# Side-chain changes in a minibinder against Deinococcus single-stranded DNA-binding protein

Target sequence: MRGSISGHVARIQVQSDRNLTVVSLTGLTGNGQDDEHPFIQNIRFEGPRQKLLEGLAVGDCAFVEVLFTYAQWKTDAGEERSQNFMFGQTLYRTAPEQVIQKDGYVCPLHCVNEIRLRVRLVKDPSFKVQRGKRLCEARVACSDQGESHFYNLTAWHDLADALAKGQKGDTLMVTVKARKEKWTDLKGEHWRDHIEVRSLCRSPKSLQQGRLAQAGD

Starting binder, 92 residues: GPLTDVETEFALDDLDDSGDPDVAEQASADVVIARAEADGQPDLAARVRELEKRLPPIEDAYAVLSMLRTLARRGQFAELKQILDQALEENP

Here is the predicted structure of the unmutated complex.
């Protein structure tokens, strides 16, 4: 799946032993008003894609086209792990008009953070009202090269109502905003992927089941 | 089965990611040109058309044109011009 991310280059980490460079982008998709939190995204540039980073420095701003993907593995201790990854395909430097600092990050305003997904609901969405705000959460899957990729989506307000109409097996065409989210509890600091729906089109599973049933007969 | 078994089954059999029309649409310069013309920037539209002629294999053209389309849709033509200038220099 493909997306576009723009932001401030907060970090460049070369991992020569893995033929990999990781660029960290920070920014805000809006004006930084109210409860808007900065996003942080780590974008991996593998092998020959590292040439795109020539002349790039911490403090620059960039616009990156990415492949968004999912991987799962087991640790040596046998624990299952999964993570979303972004792989840089193309990069250009930019000069944003407005930049602020928020939550300890340098944040250009009106950054692009958009990924297009075609996914299926793997269970019925979970709708709730939280502090007077409508919220809907959904587990979704897609297929990429014969492998299943899984994502957790969040939708707010009118998009929460739209997502909540979905049923297990429905197909969604969504545009999402992706960020890393840090939280702290008694066990320390934790990171998770936060994937927010920005636009949504739903296709009911009844059309899909009719196609499969006819094919299987 | 559990929900996990059902998730695996649905994820494998019912998704069609081949021939995604959004990928083909994002590779087209037509939307970028139309939005630049609507914003009163016909010289920018002409330069986008020139870039489309210079771009190499479709996968690289997809990435650059997807960037321009995203910015044009958002009305961010100053940033679009910065990327377009760099892309034209890289593809003489």
């Amino acid at each position: 799946m493909r997306g576009s991310i723009s932001g401030h280059v907060a970090r460049i980490q070369v991992q020569s032993d893995r033929n990999l460079t990781v660029v960290s982008l920070t920014g805000l998709t809006g004006n930084g008003q109210d409860d808007e939190h900065p996003f942080i995204q780590n974008i991996r540039f593998e092998g020959p894609r590292q040439k795109l980073l020539e002349g790039l420095a911490v403090g620059d701003c960039a616009f990156v086209e990415v492949l968004f993907t999912y991987a799962q593995w087991k640790t040596d201790a046998g624990e299952e792990r999964s993570q979303n990854f972004m792989f840089g395909q193309t990069l250009y430097r930019t000069a944003p008009e407005q930049v602020i600092q928020k939550d300890g990050y340098v944040c250009p305003l009106h950054c692009v953070n958009e990924i297009r997904l075609r996914v299926r609901l793997v269970k019925d969405p979970s709708f709730k009202v939280q502090r007077g705000k409508r919220l809907c959460e959904a587990r979704v899957a897609c297929s990429d090269q014969g492998e299943s990729h899984f994502y957790n989506l969040t939708a707010w307000h009118d998009l929460a109502d739209a997502l909540a109409k979905g049923q297990k097996g429905d197909t969604l065409m969504v545009t999402v905003k992706a960020r890393k989210e840090k939280w702290t509890d008694l066990k320390g600091e934790h990171w998770r992927d936060h994937i927010e729906v920005r636009s949504l089109c739903r296709s009911p599973k009844s059309l899909q089941q009719g196609r499969l049933a006819q094919a299987g007969d | 089965g559990p929900l996990t078994d059902v998730e695996t089954e649905f994820a494998l059999d019912d998704l069609d990611d081949s021939g995604d029309p959004d990928v083909a649409e994002q590779a087209s310069a037509d939307v970028v040109i139309a939005r630049a013309e609507a914003d009163g920037q016909p010289d920018l539209a002409a330069r986008v058309r020139e870039l489309e002629k210079r771009l190499p294999p479709i996968e690289d053209a997809y990435a650059v044109l997807s960037m321009l389309r995203t910015l044009a849709r958002r009305g961010q033509f100053a940033e679009l011009k910065q990327i377009l200038d760099q892309a034209l220099e890289e593809n003489p």

The site on this Deinococcus single-stranded DNA-binding protein is largely a β-strand surface. Binder helices 4 and 5 cover the target's Phe63, Tyr92 and Val112, a hydrophobic patch bordered by Glu65 and Glu114, while helix 1 lies near the target's Arg120 and Lys168. All structures and outcomes here are computed predictions, untested by experiment.

## R47K, D60E and A63N

Binder Arg47, in helix 3, has no lasting target contact; in helix 4, Asp60 grazes target Arg49 and Ala63 rests against target Glu65. The predicted affinity with these changes falls far below that of the starting design, which remains the current lead. The variant cannot be placed reliably, and no single change can be blamed.

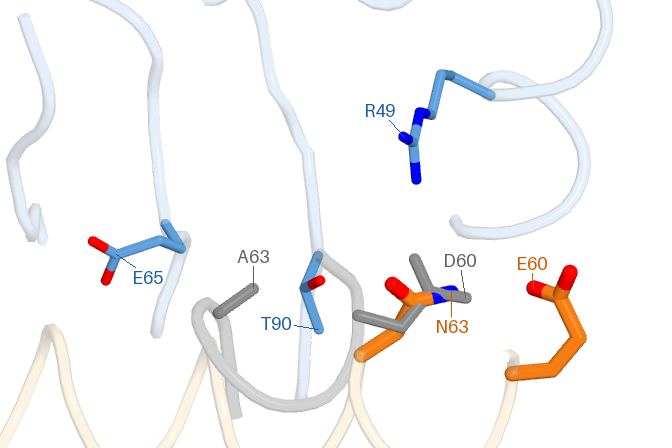
D60E and A63N overlaid on the earlier pose, with old side chains gray, new ones orange, and target Arg49, Glu65 and Thr90 blue. Throughout, dashed lines are the polar contacts of just the one model drawn; the text goes by what most predictions agree on, which may be fewer bonds.

## I83L

Binder Ile83, in helix 5, sits against the target's Phe63, Tyr92 and Thr94. With the current lead as baseline, I83L sharply lowers predicted affinity. No convincing binding mode remains. Leucine is similarly large and hydrophobic, so isoleucine's branching probably matters to the fit.

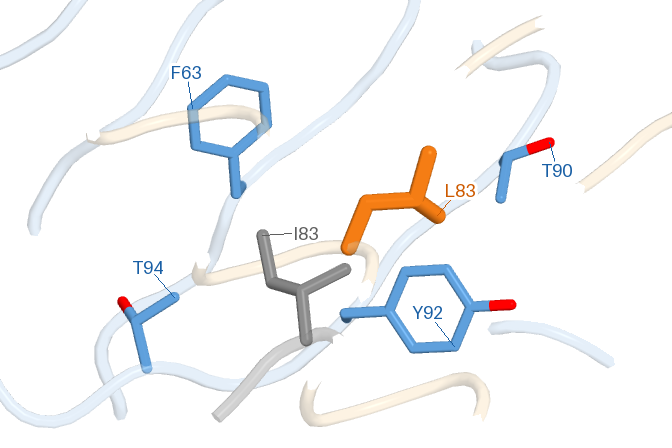
I83L laid onto the earlier pose, beside target Phe63, Thr90, Tyr92 and Thr94.

## V6T, Q26E and A63N

Binder Val6, in helix 1, contacts target Lys168; Gln26, in helix 2, brushes target Arg116; and Ala63 meets target Glu65. The computed verdict is a badly impaired binder. Its position is uncertain, and although A63N has now appeared twice, neither variant isolates it.

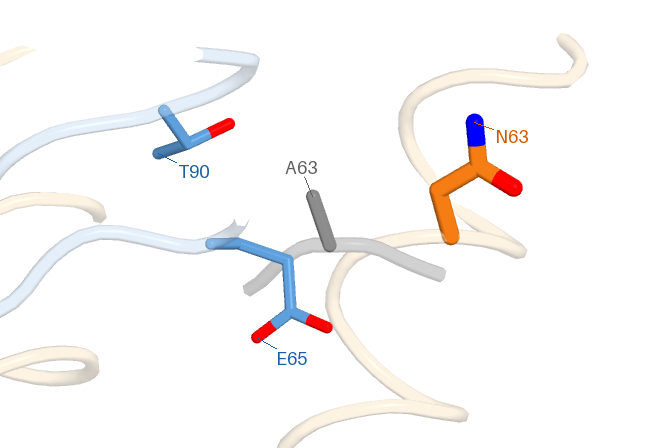
A63N on the earlier pose, near target Glu65 and Thr90.

## A27L

Binder Ala27, in helix 2, has no regular partner on the target. With leucine there, the binder is predicted to be about as tight as the current lead, and the change is not kept. Leu27 finds no partner either, which may explain the tolerance, though binder Glu90 loses its packing against target Tyr92.

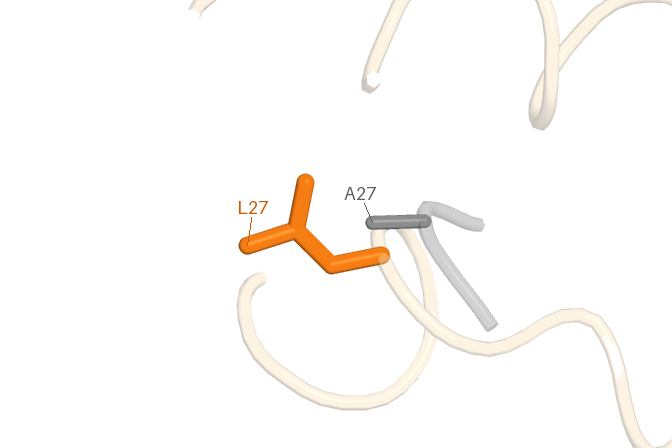
A27L, with no target residue near enough to draw.

## E25V

Binder Glu25, also in helix 2, only skims target Arg116. E25V is predicted to render the binder far more potent at binding, and this variant becomes the current lead.

Val25 makes no persistent contact, but the pose shifts. In binder helix 1, Val6 now meets target Cys201 and Glu9 forms a salt bridge with target Arg116, while Glu7 leaves target Phe150 and Phe10 leaves target Arg120 and Lys168. The benefit probably comes through this reseating; the contacts don't explain why valine prompts it.

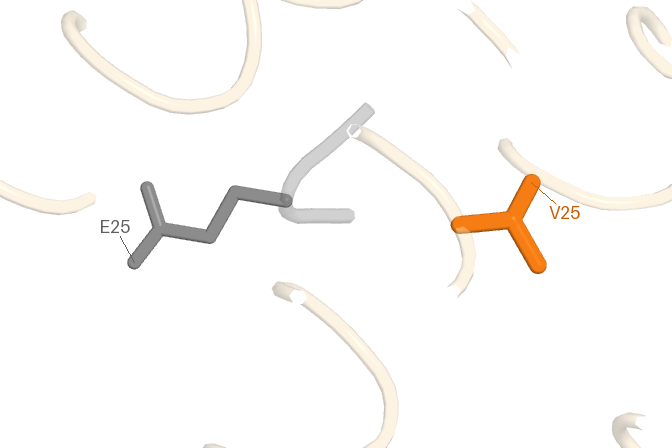
E25V, with the old binder laid onto the new pose and no target residue close enough to show.

## D17N, R74E and Q82I

Binder Asp17, in helix 1, pairs with target Arg2. Arg74, in helix 4, engages the target through the His110 and Cys111 backbone, Val112 and a salt bridge to Glu114. Gln82, in helix 5, hydrogen-bonds to the backbone of target Ala95.

The modelled affinity conferred by these changes trails the current lead's by a wide margin, with no dependable pose. Putting a negative charge beside target Glu114 is a plausible cause, but all three changes alter polar contacts.

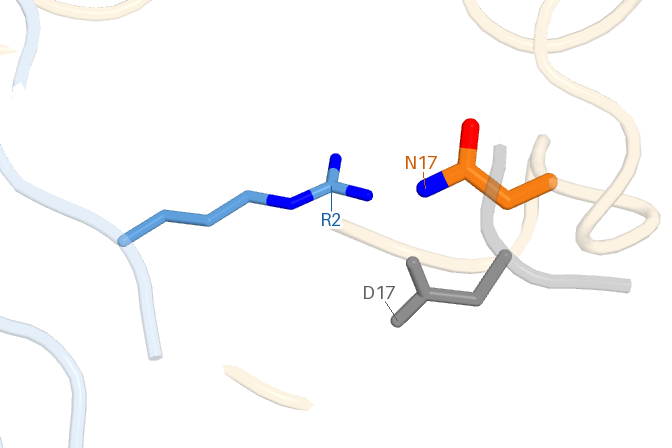
D17N superposed on the earlier pose, by target Arg2.

## E9Q

Binder Glu9 lies along target Arg116 and pairs with its charge. E9Q keeps predicted affinity near baseline, so the current lead stands. Gln9 retains the packing without the salt bridge, suggesting that the charge is dispensable.

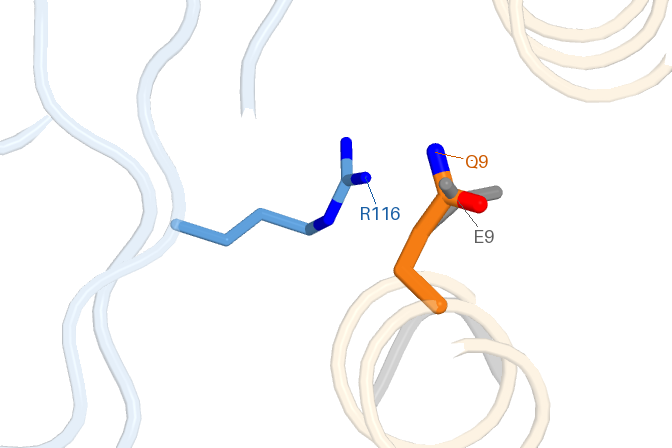
E9Q beside target Arg116.

## E9D

The same Glu9, partner of target Arg116, now becomes aspartate. The verdict from prediction is a severely impaired binder, with no well-defined placement. Aspartate keeps the charge but is one methylene shorter; taken with E9Q, this suggests that reach matters more.

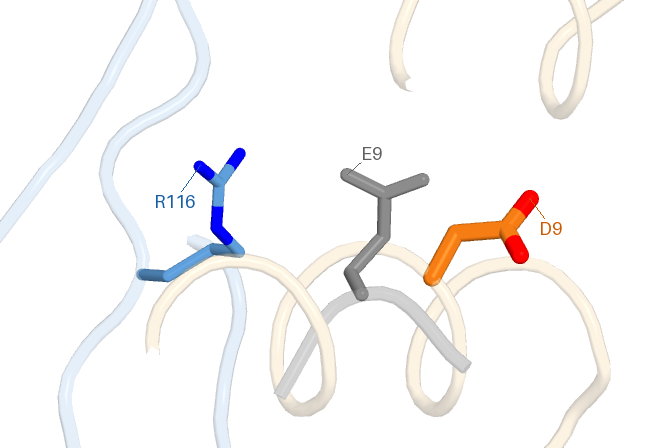
E9D overlaid on the earlier pose, with target Arg116.

## L71Y

Binder Leu71, in helix 4, leans on target Phe63. The tyrosine variant is predicted to be a much looser binder than the current lead. It has no trustworthy pose, perhaps because a larger, rigid ring bearing a hydroxyl fits this hydrophobic spot poorly.

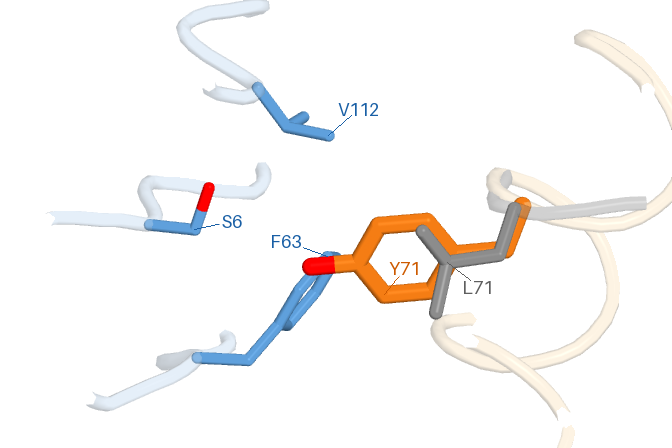
L71Y on the earlier pose, among target Ser6, Phe63 and Val112.

## D16Y, A36L and A63N

Binder Asp16, in helix 1, forms a salt bridge with target Arg2; Ala36, in helix 2, has no stable contact; and Ala63 touches target Glu65. Together these changes are expected to make binding more potent, and all three enter the current lead.

Asn63 keeps the Glu65 contact and adds packing and a hydrogen bond to target Thr90. Tyr16 merely grazes Arg2, and Leu36 finds no partner. Binder Asp14 gains target Leu207, while Asp13 loses packing against Arg2 and Asp60 loses a salt bridge to target Arg49. The new hydrogen bond may help, but it is not isolated, and A63N's two earlier appearances suggest that the pose or accompanying changes matter.

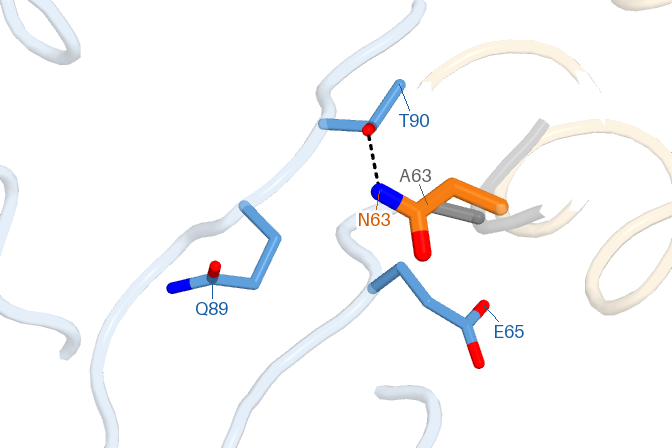
A63N with target Glu65, Gln89 and Thr90.

## M67Q

Binder Met67, in helix 4, nestles among target Phe63, Val64, Glu65, Thr90 and Tyr92. The computed affinity with M67Q lags far behind the current lead's, and no reliable complex emerges. Glutamine has similar length, but burying its amide in the middle of this patch is probably costly.

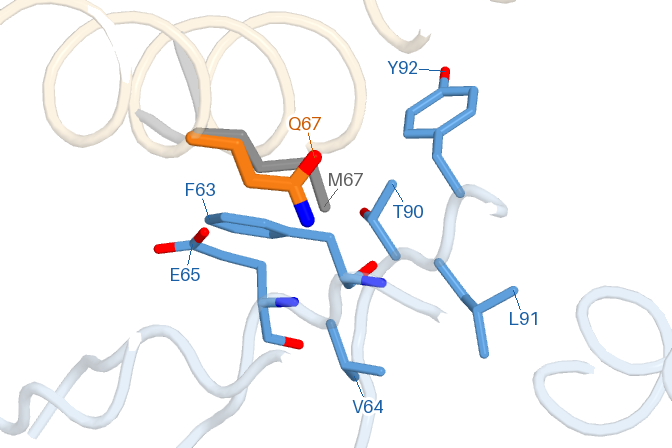
M67Q laid onto the earlier pose, amid target Phe63, Val64, Glu65, Thr90, Leu91 and Tyr92.

## I83A

Binder Ile83 still spans target Phe63, Tyr92 and Thr94. Against the current lead, I83A greatly lowers predicted affinity. Ala83 scarcely reaches Tyr92, binder Asn63 loses its hydrogen bond, and Met67 loses target Val64. New contacts from binder Asp60 to target Arg49 and binder Thr70 to target Phe63 apparently cannot replace the missing bulk.

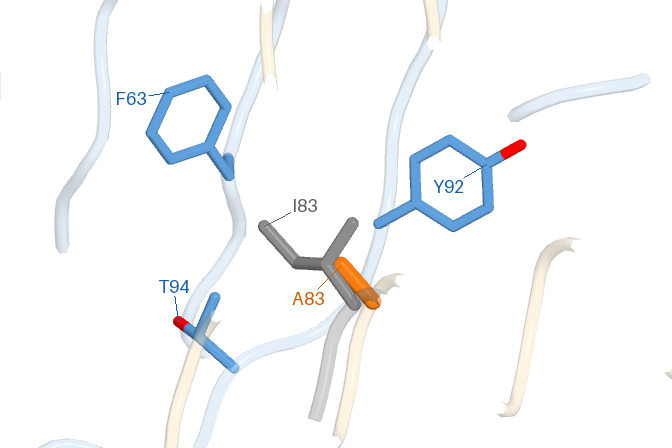
I83A facing target Phe63, Tyr92 and Thr94.

## E9G, L71I and R73E

Binder Glu9 pairs with target Arg116, Leu71 contacts target Phe63, and Arg73, in helix 4, pairs with target Glu114. The modelled verdict is a heavily impaired binder with no settled position. Lost reach, altered branching and charge repulsion could each contribute.

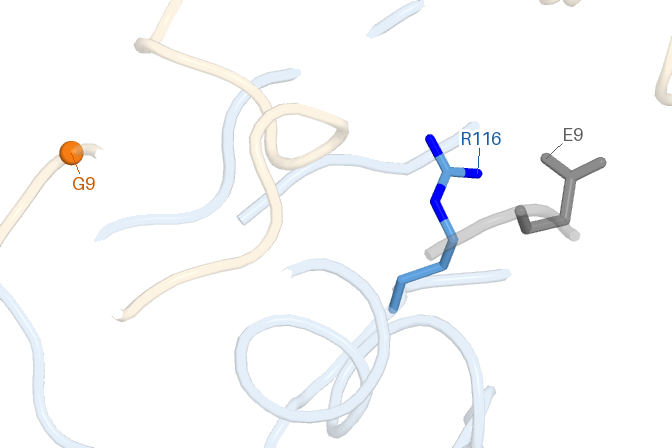
E9G superposed on the earlier pose, near target Arg116.

## F10H, L71S and A78M

Binder Phe10 now lies against target Arg116, Leu117, Arg118, Met173 and Val174. Leu71 covers target Phe63, and Ala78, in helix 5, brushes target Glu97. This variant is predicted to bind far more loosely than the current lead, and its placement is unresolved. Making two hydrophobic contacts more polar is a likely cause, though the changes cannot be separated.

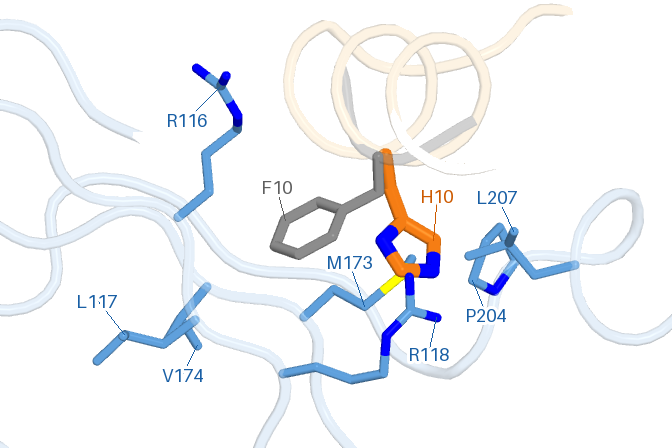
F10H on the earlier pose, with target residues including Arg116, Leu117, Arg118, Met173 and Val174.

## D14E

Binder Asp14, in helix 1, forms a salt bridge with target Arg118 and touches target Leu207. D14E is expected to leave binding about equally potent, and is not carried forward. Glu14 only skims Arg118, so that bridge seems expendable. Binder Tyr16 gains packing against target Arg2 as Asp13 loses its salt bridge there.

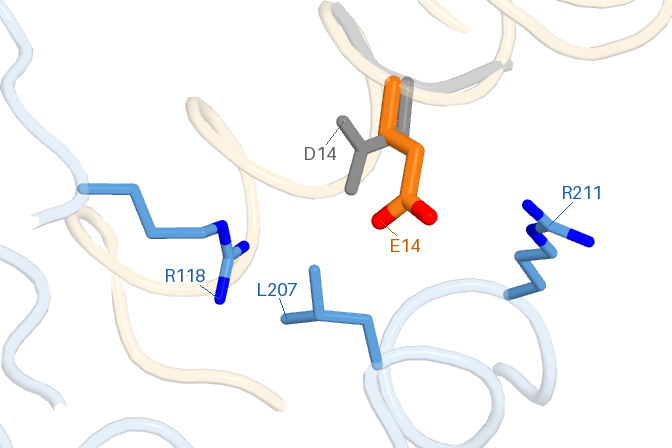
D14E near target Arg118, Leu207 and Arg211.

## V6W

In the current lead, binder Val6 lightly contacts target Met173, Thr175, Ser199, Leu200 and Cys201. The predicted affinity conferred by V6W roughly equals the lead's, so valine stays. Trp6 spreads over target Glu114, Thr175, Ser199 and Cys201, and binder Arg74 regains its Glu114 salt bridge. Contacts lost by binder Asp13, Asp14 and Asn63 may offset these gains.

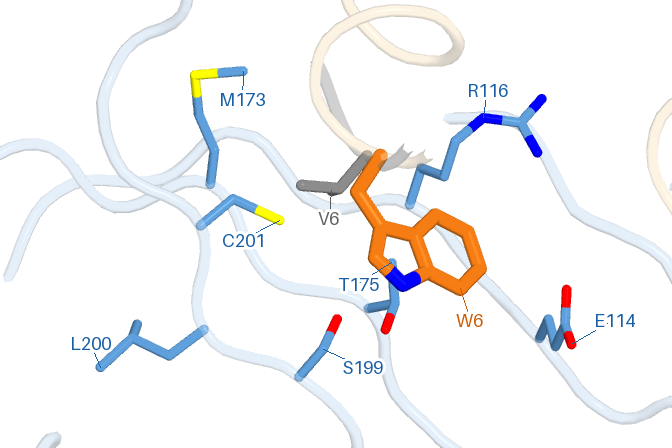
V6W among target residues including Glu114, Thr175, Ser199 and Cys201.

## The final design: D16Y, E25V, A36L and A63N

The best design carries these four changes and is predicted to bind far better than the start, with a confidently modelled interface.

Final sequence: GPLTDVETEFALDDLYDSGDPDVAVQASADVVIARLEADGQPDLAARVRELEKRLPPIEDAYNVLSMLRTLARRGQFAELKQILDQALEENP

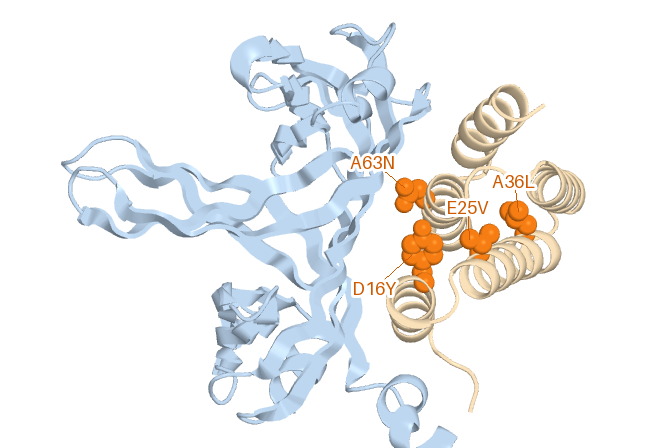
The whole final complex, with the target pale blue, the binder pale orange and the changed side chains as orange spheres.

## What this target wants

The predictions favor closely fitted hydrophobic side chains over target Phe63 and Tyr92: methionine at binder position 67, leucine at 71 and isoleucine at 83. Every single change tried there is strongly disfavored, even isoleucine to leucine.

Around that core, the favored design places Asn63 against target Thr90, Arg73 against target Glu114, and Arg74 against the target backbone at His110 and Cys111, while Phe10 lies by target Leu117 and Met173. None of these was changed alone, so their roles are less certain. Position 9 appears to need the reach of glutamate or glutamine toward target Arg116, and Val25 seems to help indirectly, through the pose.

The predictions argue against reshaping the core or making it polar, shortening residue 9 and, more tentatively, placing acids near target Glu114. The larger side chains tried at binder positions 6, 14 and 27 are tolerated but bring no predicted gain.